# An antibody Fv against a toxin-antitoxin system toxin

The target is the toxin component of a toxin-antitoxin system from the Bacteroidota/Chlorobiota group, or possibly one domain of it: MRKTVVLDACVLYSASLRDFLLHLAQQKLYKPRWSDRINDEWIHNVLKNRPDLSEHSFHRLRVLMDEAFPNANVKDYDHFMGGLSLPDQGDNHVLAAAIKAKADFIVTFNIKDFPSKELITHALKSIHPDEFLTSLIKESPVKATQAFLNQVEHLNNPSIPATKLLDTFRKNNIQNSANLLENLL

The starting antibody Fv, numbered sequentially along each chain, is: VH: EVQLVESGGGLVQPGGSLRLSCAASGFTFSRYRMHWVRQAPGKGLEWVASINVNDGSTSYADSVKGRFTISADTSKNTAYLQMNSLRAEDTAVYYCARSEGDEVTPIWIADLEYWGQGTLVTVSS VL: DIQMTQSPSSLSASVGDRVTITCRASQSGWPNDLAWYQQKPGKAPKLLIYSNSILQSGVPSRFSGSRSGTDFTLTISSLQPEDFATYYCQQNGRRGRITFGQGTKVELK

The two are predicted to dock like this:
């Protein structure tokens, strides 16, 4: 059964990881969820670190993401916010969106910000992106390898070889996933 | 103001060669992808070649691969199309066009936002 | 790469008509992206719509784009005299390759 997961802003921040997750979703390996507020958060942080990048390019990217995955953008979750007490109150909107979406997981690098105590009452778990990805690759290696190769074939800004993309994954803290993919190629 | 001006078109015999130029102004040339698109008389649009000016990578339509070469000179803000071994079916108006390139977008969407006015290439005895 | 079938190849319409042009692609989903262009006789093409549905700056709001699966649609809600032209769809393929539809000529009835 495909898992429904909310992708936290820190996961969507990395272009290579974001794109791989979208190619995996295209292969029907999981059901992605995000929100306008999650997207505002990671886009704001990218633009803060790279003010030379165009806000228009991110608007275009958001349109393409929402159109490719029409059920992914979670709405109308604010009423869940008042009962939530995560360690960082700024993360409550992510949990609220996950509750609204009836998600199985919140995929995040910041596991400690989503303690199991708070999530278990909503039938939710947090999971590290590398653990989530390795589980998908092990469960469906042919489709996961195809998603990776599709990503390589569609990258044209710049065009990069598969080995360089795997190295980028390692730099983005998904090294176990990169090693699994490398062995399957 | 963004402007693209093609030049170098003309009459050429089959088997001959011709070089087209696309002079670009009004933008940072090295941040964009440049394209050549042709249109035979009375026919539709046919993509010919593209170059990512930032990294120099190129792509070509199968109909021209091995005969045509796209290039760019950042010091002159100019893209070129070198056309060798020309054939009658290469007769067309040749447009240059620009698409946006940035490091955030994982795919380079070829939204051809600006076009030149075109230059006519006629391949005839 | 992506194969596209644009339909109809031509149509006749009157000022004020609603006009619909369809481009069917062999693939859809991530990262598919489609653009629409208008071309008048003797002129270069002009970008109307990019990213399936986003209006290019300066394009009138009577133009709209939408997607349903592999079917992409350009709609002109109320045709104006300046809209008689040929329209093309365009998508990216793998490795930066580009494909245009065959074109749709919109003529005055």
């Amino acid at each position: 059964m495909r898992k429904t997961v909310v992708l936290d802003a820190c996961v969507l921040y990395s272009a290579s990881l974001r794109d791989f997750l979208l190619h995996l979703a295209q292969q029907k390996l999981y059901k992605p969820r995000w929100s306008d507020r999650i997207n505002d958060e990671w886009i704001h942080n990218v633009l803060k670190n790279r003010p030379d990048l165009s806000e228009h390019s991110f608007h275009r990217l958001r349109v393409l993401m929402d159109e490719a995955f029409p059920n992914a953008n979670v709405k109308d979750y604010d009423h869940f916010m008042g009962g939530l007490s995560l360690p960082d109150q700024g993360d409550n909107h992510v949990l609220a969106a996950a509750i609204k979406a009836k998600a199985d997981f919140i995929v995040t690098f910041n596991i400690k910000d989503f303690p199991s105590k708070e999530l278990i009452t909503h039938a939710l778990k947090s999971i590290h992106p590398d653990e989530f990805l390795t589980s998908l690759i092990k469960e469906s290696p042919v489709k996961a390898t195809q998603a990776f190769l599709n990503q390589v074939e569609h990258l044209n800004n710049p065009s990069i070889p598969a080995t360089k993309l795997l190295d980028t994954f390692r730099k983005n803290n998904i090294q176990n996933s990169a090693n699994l993919l490398e062995n399957l190629l | 103001e963004v402007q693209l001006v093609e030049s170098g078109g003309g009459l050429v015999q089959p088997g001959g060669s011709l070089r087209l130029s696309c002079a670009a102004s009004g933008f940072t040339f090295s941040r964009y992808r440049m394209h050549w698109v042709r249109q035979a008389p009375g026919k539709g649009l046919e993509w010919v070649a593209s170059i990512n000016v930032n990294d120099g990578s190129t792509s070509y339509a199968d109909s021209v691969k091995g005969r045509f070469t796209i290039s760019a000179d950042t010091s002159k803000n100019t893209a070129y199309l070198q056309m060798n071994s020309l054939r009658a079916e290469d007769t067309a108006v040749y447009y240059c066009a620009r698409s946006e390139g940035d490091e955030v977008t994982p795919i380079w969407i070829a939204d051809l936002e600006y076009w030149g006015q075109g230059t006519l290439v006629t391949v005839s005895s | 790469d992506i194969q596209m079938t644009q339909s109809p190849s031509s149509l006749s319409a009157s000022v004020g008509d609603r006009v619909t042009i369809t481009c069917r692609a062999s693939q859809s989903g991530w990262p598919n992206d489609l653009a629409w262009y208008q071309q008048k006789p003797g002129k270069a093409p002009k970008l109307l719509i990019y990213s399936n549905s986003i209006l290019q700056s300066g394009v009138p709001s009577r133009f709209s784009g939408s997607r349903s699966g592999t079917d992409f649609t350009l709609t002109i809600s109320s045709l104006q005299p300046e809209d008689f032209a040929t329209y093309y769809c365009q998508q990216n393929g793998r490795r930066g390759r580009i494909t245009f539809g065959q074109g749709t000529k919109v003529e005055l009835k």

On the target, the site centers on a hydrophobic helical patch of Leu22, Leu61, Leu64, Met65 and Ala68. Around it lie Asp19, His23, Arg60, Glu67 and the segment from Glu153 to Asn157. Initially, light-chain Trp30 covers the patch, while heavy-chain CDR-H3 reaches between the helices and that segment.

All structures and binding outcomes here come from computational prediction, with no experimental measurement. Each step is compared with the parent, the best design up to that point.

## The charged rim

Step 1 changes heavy-chain Ile109 to Leu, heavy-chain Asp111 to Glu and light-chain Ser53 to Arg. The set is predicted to improve binding and becomes the parent. Leu109 packs against target Arg60, and the longer Glu111 adds packing to an existing salt bridge with that arginine. In CDR-L2, Arg53 replaces a hydrogen bond to target Glu67 with a salt bridge and lies against target Val63. Longer charged side chains may suit this rim, although no substitution can be credited individually.

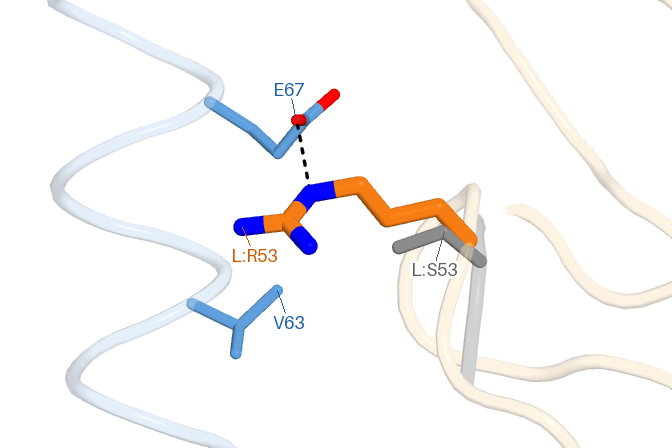
Light-chain Ser53 to Arg beside target Val63 and Glu67, with the old side chain gray, the new one orange and target residues blue. Only one of the repeated predictions is pictured each time, with dashes for its possible hydrogen bonds; a bond that most other predictions lack is treated as absent in the text.

## The hydrophobic patch and its borders

Step 2, heavy-chain Trp108 to Phe, is predicted to be strongly deleterious and is dropped. The tryptophan, in CDR-H3, packs on target Asn156 and hydrogen-bonds to it through the backbone. Phenylalanine instead settles on target Leu22, Leu61, Leu64 and Ala68 as the pose shifts, and heavy-chain Arg33 and Asp102 lose hydrogen bonds. The new hydrophobic contacts apparently do not compensate.

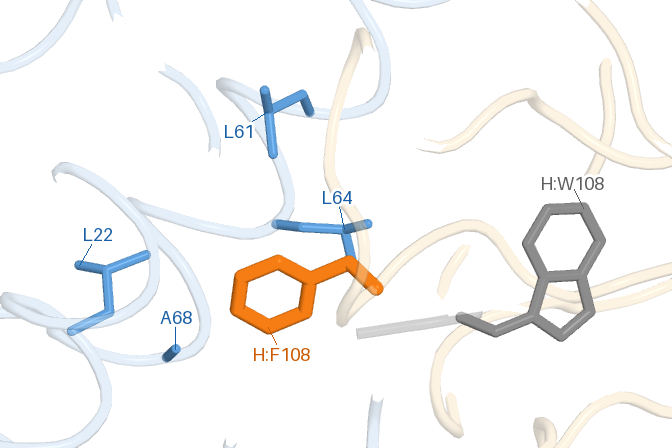
Heavy-chain Trp108 to Phe near target Leu22, Leu61, Leu64 and Ala68, with the old binder superimposed on the new pose.

In step 3, light-chain Trp30 to Ile ranks far lower and is discarded. The indole, in CDR-L1, spans the patch and hydrogen-bonds to target Asp19. Isoleucine keeps no stable contact, and the binder moves. Hydrophobicity alone seems insufficient without the ring's breadth and hydrogen-bond donor.

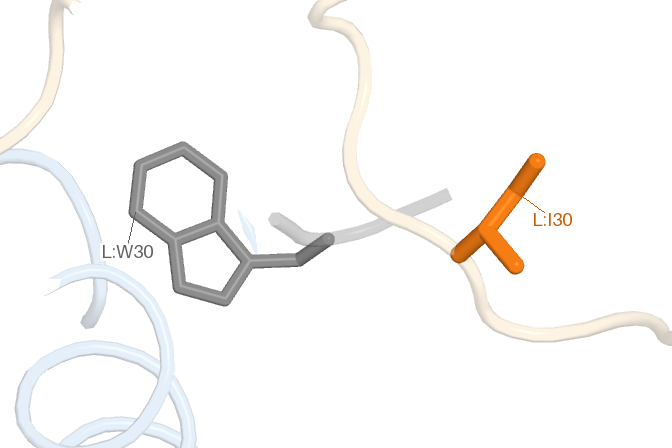
Light-chain Trp30 to Ile, with the old binder superimposed on the new pose and no target residue near enough to draw.

Step 4 pairs light-chain Gly29 to Ala with light-chain Arg94 to Met. The predicted effect is negative, so the parent stands. Position 29 remains peripheral, and Met94, in CDR-L3, retains packing on target Glu153 and His154 while adding Asn150. However, light-chain Trp30 loses its backbone hydrogen bond to target Gln26, and light-chain Pro31 leaves target His23, suggesting a disturbed CDR-L1.

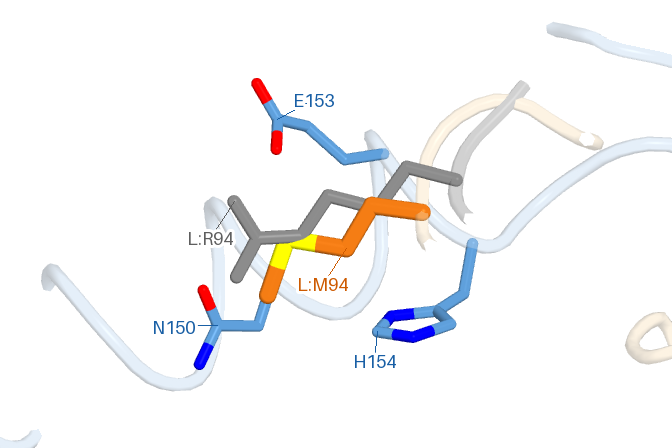
Light-chain Arg94 to Met beside target Asn150, Glu153 and His154.

Step 5, heavy-chain Val104 to Ile with light-chain Pro31 to Ala, is predicted to impair binding severely and is not kept. Valine fits against target Leu53, Ser57 and Phe58, but the larger isoleucine retains only Leu53. Alanine loses the proline's packing on target His23 and His154. Either loss could be responsible.

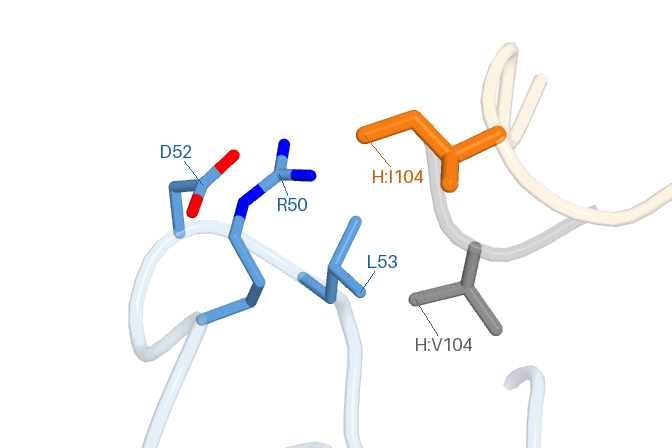
Heavy-chain Val104 to Ile near target Arg50, Asp52 and Leu53, with the old binder superimposed on the new pose.

Step 6 combines heavy-chain Leu109 to Pro with light-chain Arg53 to Ser and Arg94 to Pro. It ranks lower and is set aside. Pro94 preserves packing on target Glu153 and His154, but Pro109 only grazes target Arg60, and Ser53 returns to a simple hydrogen bond with target Glu67. Giving up the rim contacts of step 1 is a plausible cost.

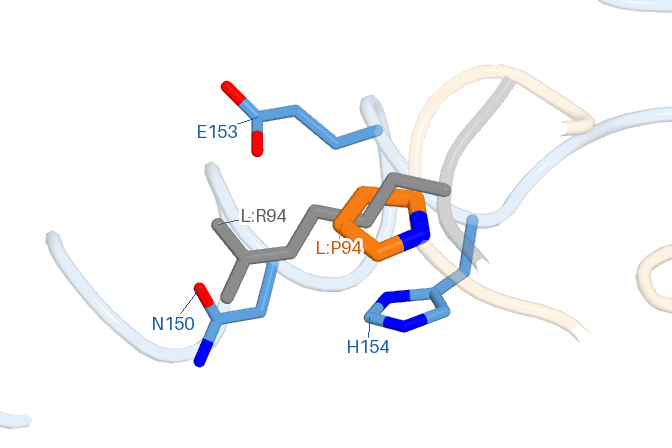
Light-chain Arg94 to Pro beside target Asn150, Glu153 and His154.

## Around target Asp19 and the Glu153 segment

Step 7 changes heavy-chain Arg33 to Trp, Pro106 to Thr and Trp108 to Phe. The predicted effect is strongly negative, and the parent remains. Trp33, in CDR-H1, packs on target Asn156 but loses the arginine's hydrogen bond there. Thr106 exchanges backbone bonds with target Asn156 and Asn157 for bonds to Asp19, while Phe108 again moves onto the patch. Because Phe108 is damaging alone, this result says little about its companions.

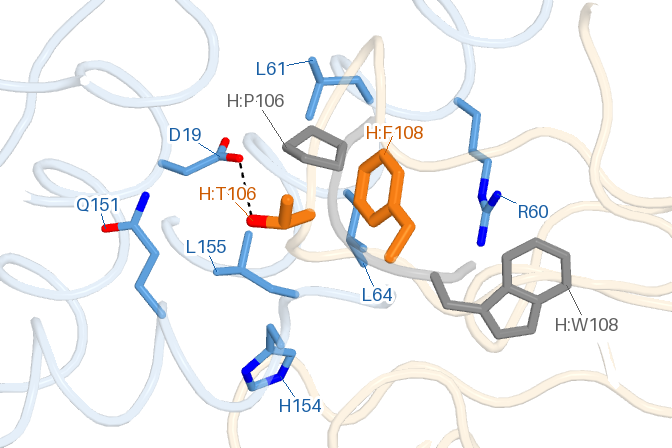
Heavy-chain Pro106 to Thr and Trp108 to Phe near target Asp19, Leu61, Leu64 and Leu155.

Heavy-chain Ile107 to Leu and light-chain Arg95 to Thr, in step 8, rank much lower and are rejected. Position 107 moves from target Asp19 toward His154, Leu155 and Asn156. Thr95 still touches target Glu153 but loses the salt bridge and backbone hydrogen bond. Both the lost charge pair and the rearranged CDR-H3 may contribute.

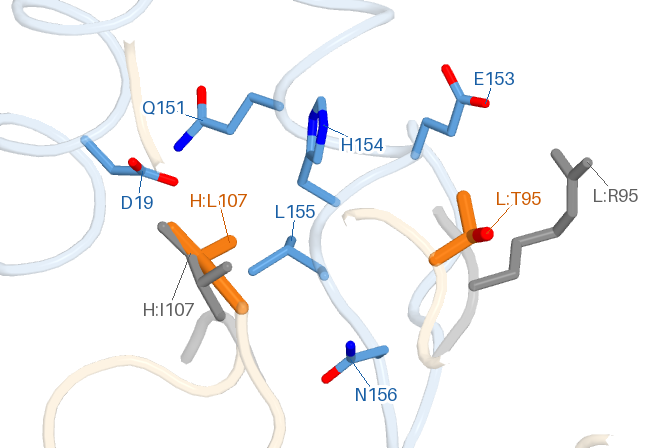
Heavy-chain Ile107 to Leu and light-chain Arg95 to Thr near target Asp19 and Glu153 to Asn156.

Step 9, light-chain Asp33 to Asn, is predicted to be neutral and is not adopted. Both residues pack on target Leu64, while hydrogen bonds elsewhere reshuffle. Beside this nonpolar partner, the charge appears dispensable.

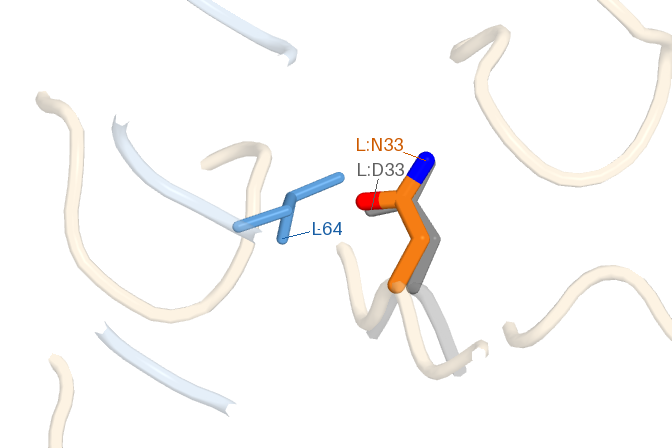
Light-chain Asp33 to Asn beside target Leu64.

Step 10 makes heavy-chain Leu109 to His together with light-chain Gly29 to Ser and Pro31 to Met. These are predicted to impair binding and are dropped. His109 adds a hydrogen bond to target Arg60, Ser29 stays marginal, and Met31 still packs on target His23 and His154. Yet light-chain Trp30 loses its packing on target Leu64 and switches its hydrogen bond from Asp19 to His23. Its neighbors may help to position it.

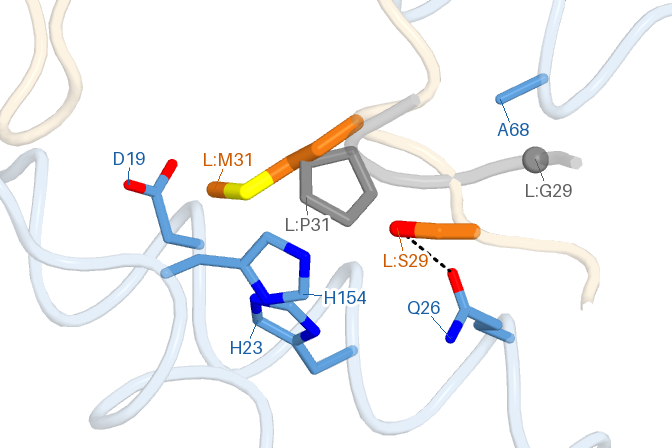
Light-chain Pro31 to Met and Gly29 to Ser near target Asp19, His23, Gln26 and His154.

In step 11, heavy-chain Asp102 to Asn joins light-chain Gly29 to Asp and Arg94 to Asp. The combination is predicted to be deleterious, leaving the parent in place. Asn102 gives up a salt bridge with target Arg60 and hydrogen bonds to Ser57 and Asn157. Asp29 gains a hydrogen bond to target His154, but Asp94 loses steady contact, perhaps repelled by target Glu153.

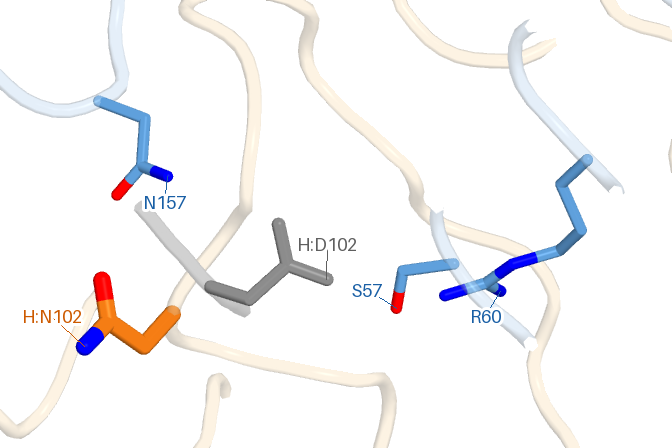
Heavy-chain Asp102 to Asn near target Ser57, Arg60 and Asn157.

Step 12 is heavy-chain Pro106 to Thr alone. It is predicted to be beneficial and becomes the parent. Unlike proline, threonine offers a hydroxyl and a backbone NH. It trades backbone bonds with target Asn156 and Asn157 for side-chain and backbone bonds to Asp19 and a backbone bond to His154.

The pose shifts, heavy-chain Arg33 and Asp102 lose hydrogen bonds, and heavy-chain Trp108 now covers the hydrophobic patch. Anchoring at target Asp19 may support this arrangement. The same threonine appears in step 7, so its predicted benefit seems to depend on the surrounding residues.

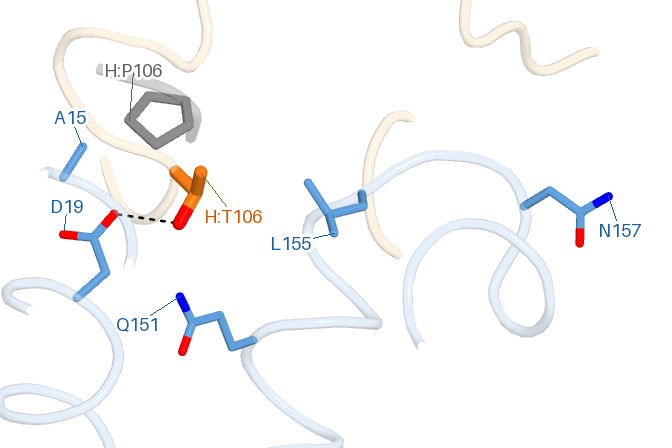
Heavy-chain Pro106 to Thr near target Ala15, Asp19, Leu155 and Asn157.

## CDR-H3 and the flanking light-chain loops

Step 13 changes heavy-chain Asp102 to Gly, Ile107 to Leu and Trp108 to Val. It ranks lower and is not retained. Position 102 has little contact left to lose, and Leu107 keeps target Asp19, Leu22 and His23 while adding Leu64. Val108, however, packs only on target Arg60 and Leu61 in a shifted pose. Reduced coverage of the patch is a likely cause.

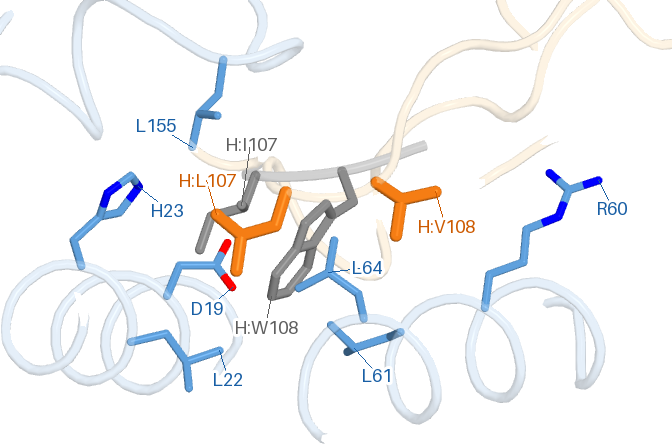
Heavy-chain Ile107 to Leu and Trp108 to Val near target Asp19, Leu22, His23, Arg60, Leu61 and Leu64.

For step 14, heavy-chain Thr106 to Arg with Trp108 to Met, the predicted effect is strongly negative, and the parent is kept. The pose changes, and Arg106 leaves target Asp19 despite their opposite charges, bonding through the backbone to Asn156. Met108 retains target Leu61 and Leu64 but loses Leu22, Met65 and Ala68. Neither flexible side chain reproduces its predecessor's fit.

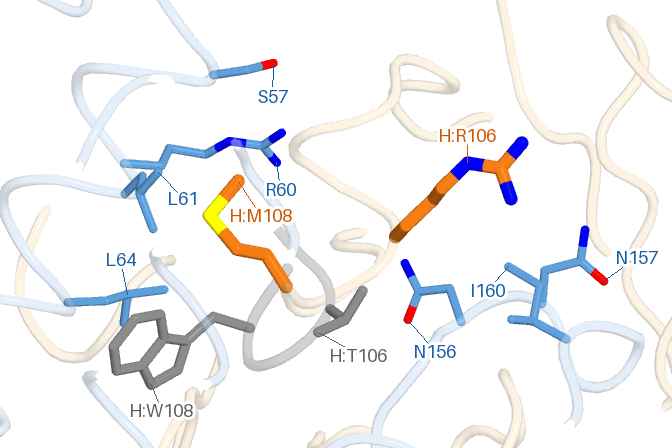
Heavy-chain Trp108 to Met and Thr106 to Arg near target Arg60, Leu61, Leu64 and Asn156.

Step 15, light-chain Ile54 to Leu with Gly96 to Pro, ranks higher and becomes the parent. Before and after, position 54 merely brushes the target helix around Leu64, and position 96 lies loosely near target Glu153 and Asn156. The contacts do not explain the gain, though proline might stiffen CDR-L3.

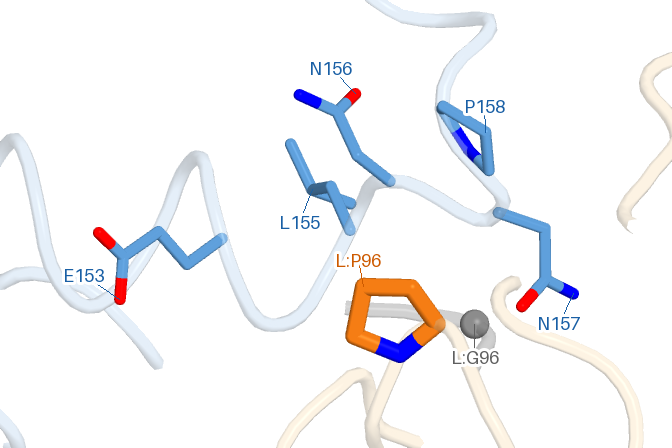
Light-chain Gly96 to Pro near target Glu153 and Leu155 to Pro158.

Step 16 combines heavy-chain Glu111 to Arg with light-chain Pro96 to Ala. It is predicted to impair binding greatly and is discarded. Ala96 packs on target Asn156, and Arg111 hydrogen-bonds to target His56, but the salt bridge to target Arg60 gives way to neighboring positive charges. Repulsion may drive the accompanying shift, in which heavy-chain Thr106 loses its backbone bond to target Asp19.

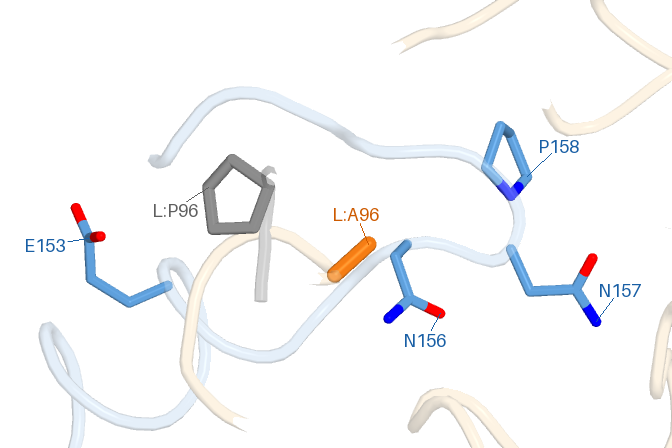
Light-chain Pro96 to Ala near target Glu153, Asn156, Asn157 and Pro158.

In step 17, heavy-chain Trp108 to Ser with light-chain Arg53 to Ser ranks far lower and is rejected. The small, polar Ser108 just reaches target Leu64, and Ser53 loses the salt bridge to target Glu67. Both the patch and the rim lose contacts, and their shares of the effect cannot be separated.

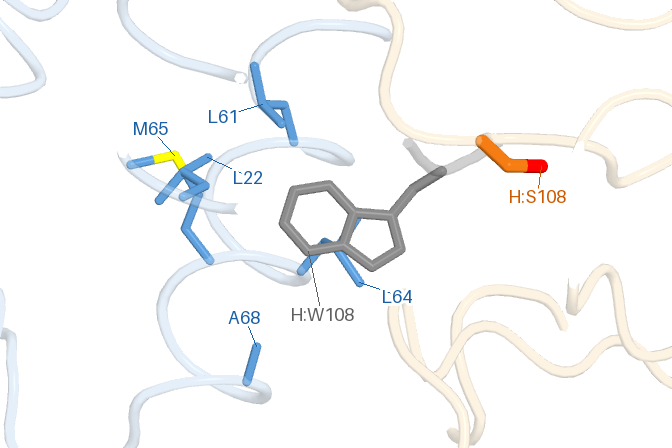
Heavy-chain Trp108 to Ser near target Leu22, Leu61, Leu64, Met65 and Ala68.

## The resulting interface

The best design comes from step 15. It ranks far higher than the start, and its interface is predicted with confidence. It carries heavy-chain Thr106, Leu109 and Glu111 and light-chain Arg53, Leu54 and Pro96.

Its sequence is: VH: EVQLVESGGGLVQPGGSLRLSCAASGFTFSRYRMHWVRQAPGKGLEWVASINVNDGSTSYADSVKGRFTISADTSKNTAYLQMNSLRAEDTAVYYCARSEGDEVTTIWLAELEYWGQGTLVTVSS VL: DIQMTQSPSSLSASVGDRVTITCRASQSGWPNDLAWYQQKPGKAPKLLIYSNRLLQSGVPSRFSGSRSGTDFTLTISSLQPEDFATYYCQQNGRRPRITFGQGTKVELK

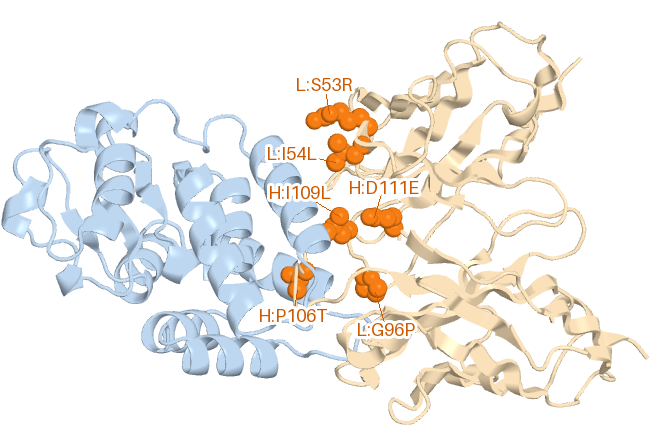
The final complex, with the target pale blue, the binder pale orange and side chains that differ from the start as orange spheres.

## What the target wants from a binder

The predictions favor broad aromatic side chains at the hydrophobic center. Heavy-chain Trp108 covers target Leu22, Leu61, Leu64, Met65 and Ala68, while light-chain Trp30 lies alongside on target Leu22, His23, Gln26 and Phe69. Every design replacing either tryptophan ranks lower, even with phenylalanine at heavy-chain 108.

Beside them, the predictions favor a small hydrogen-bond donor, heavy-chain Thr106, facing target Asp19, with aliphatic packing from heavy-chain Val104, Ile107 and Leu109. At the rim they favor complementary charges: heavy-chain Glu111 against target Arg60 and light-chain Arg53 against target Glu67. Light-chain Leu54 and Pro96 are favored as a pair, for reasons that remain unclear.

The clearest thing to avoid is shrinking either tryptophan. Combined substitutions also argue, less directly, against placing a positive charge beside target Arg60 or a negative one beside target Glu153, and against altering light-chain Gly29 and Pro31, which flank Trp30.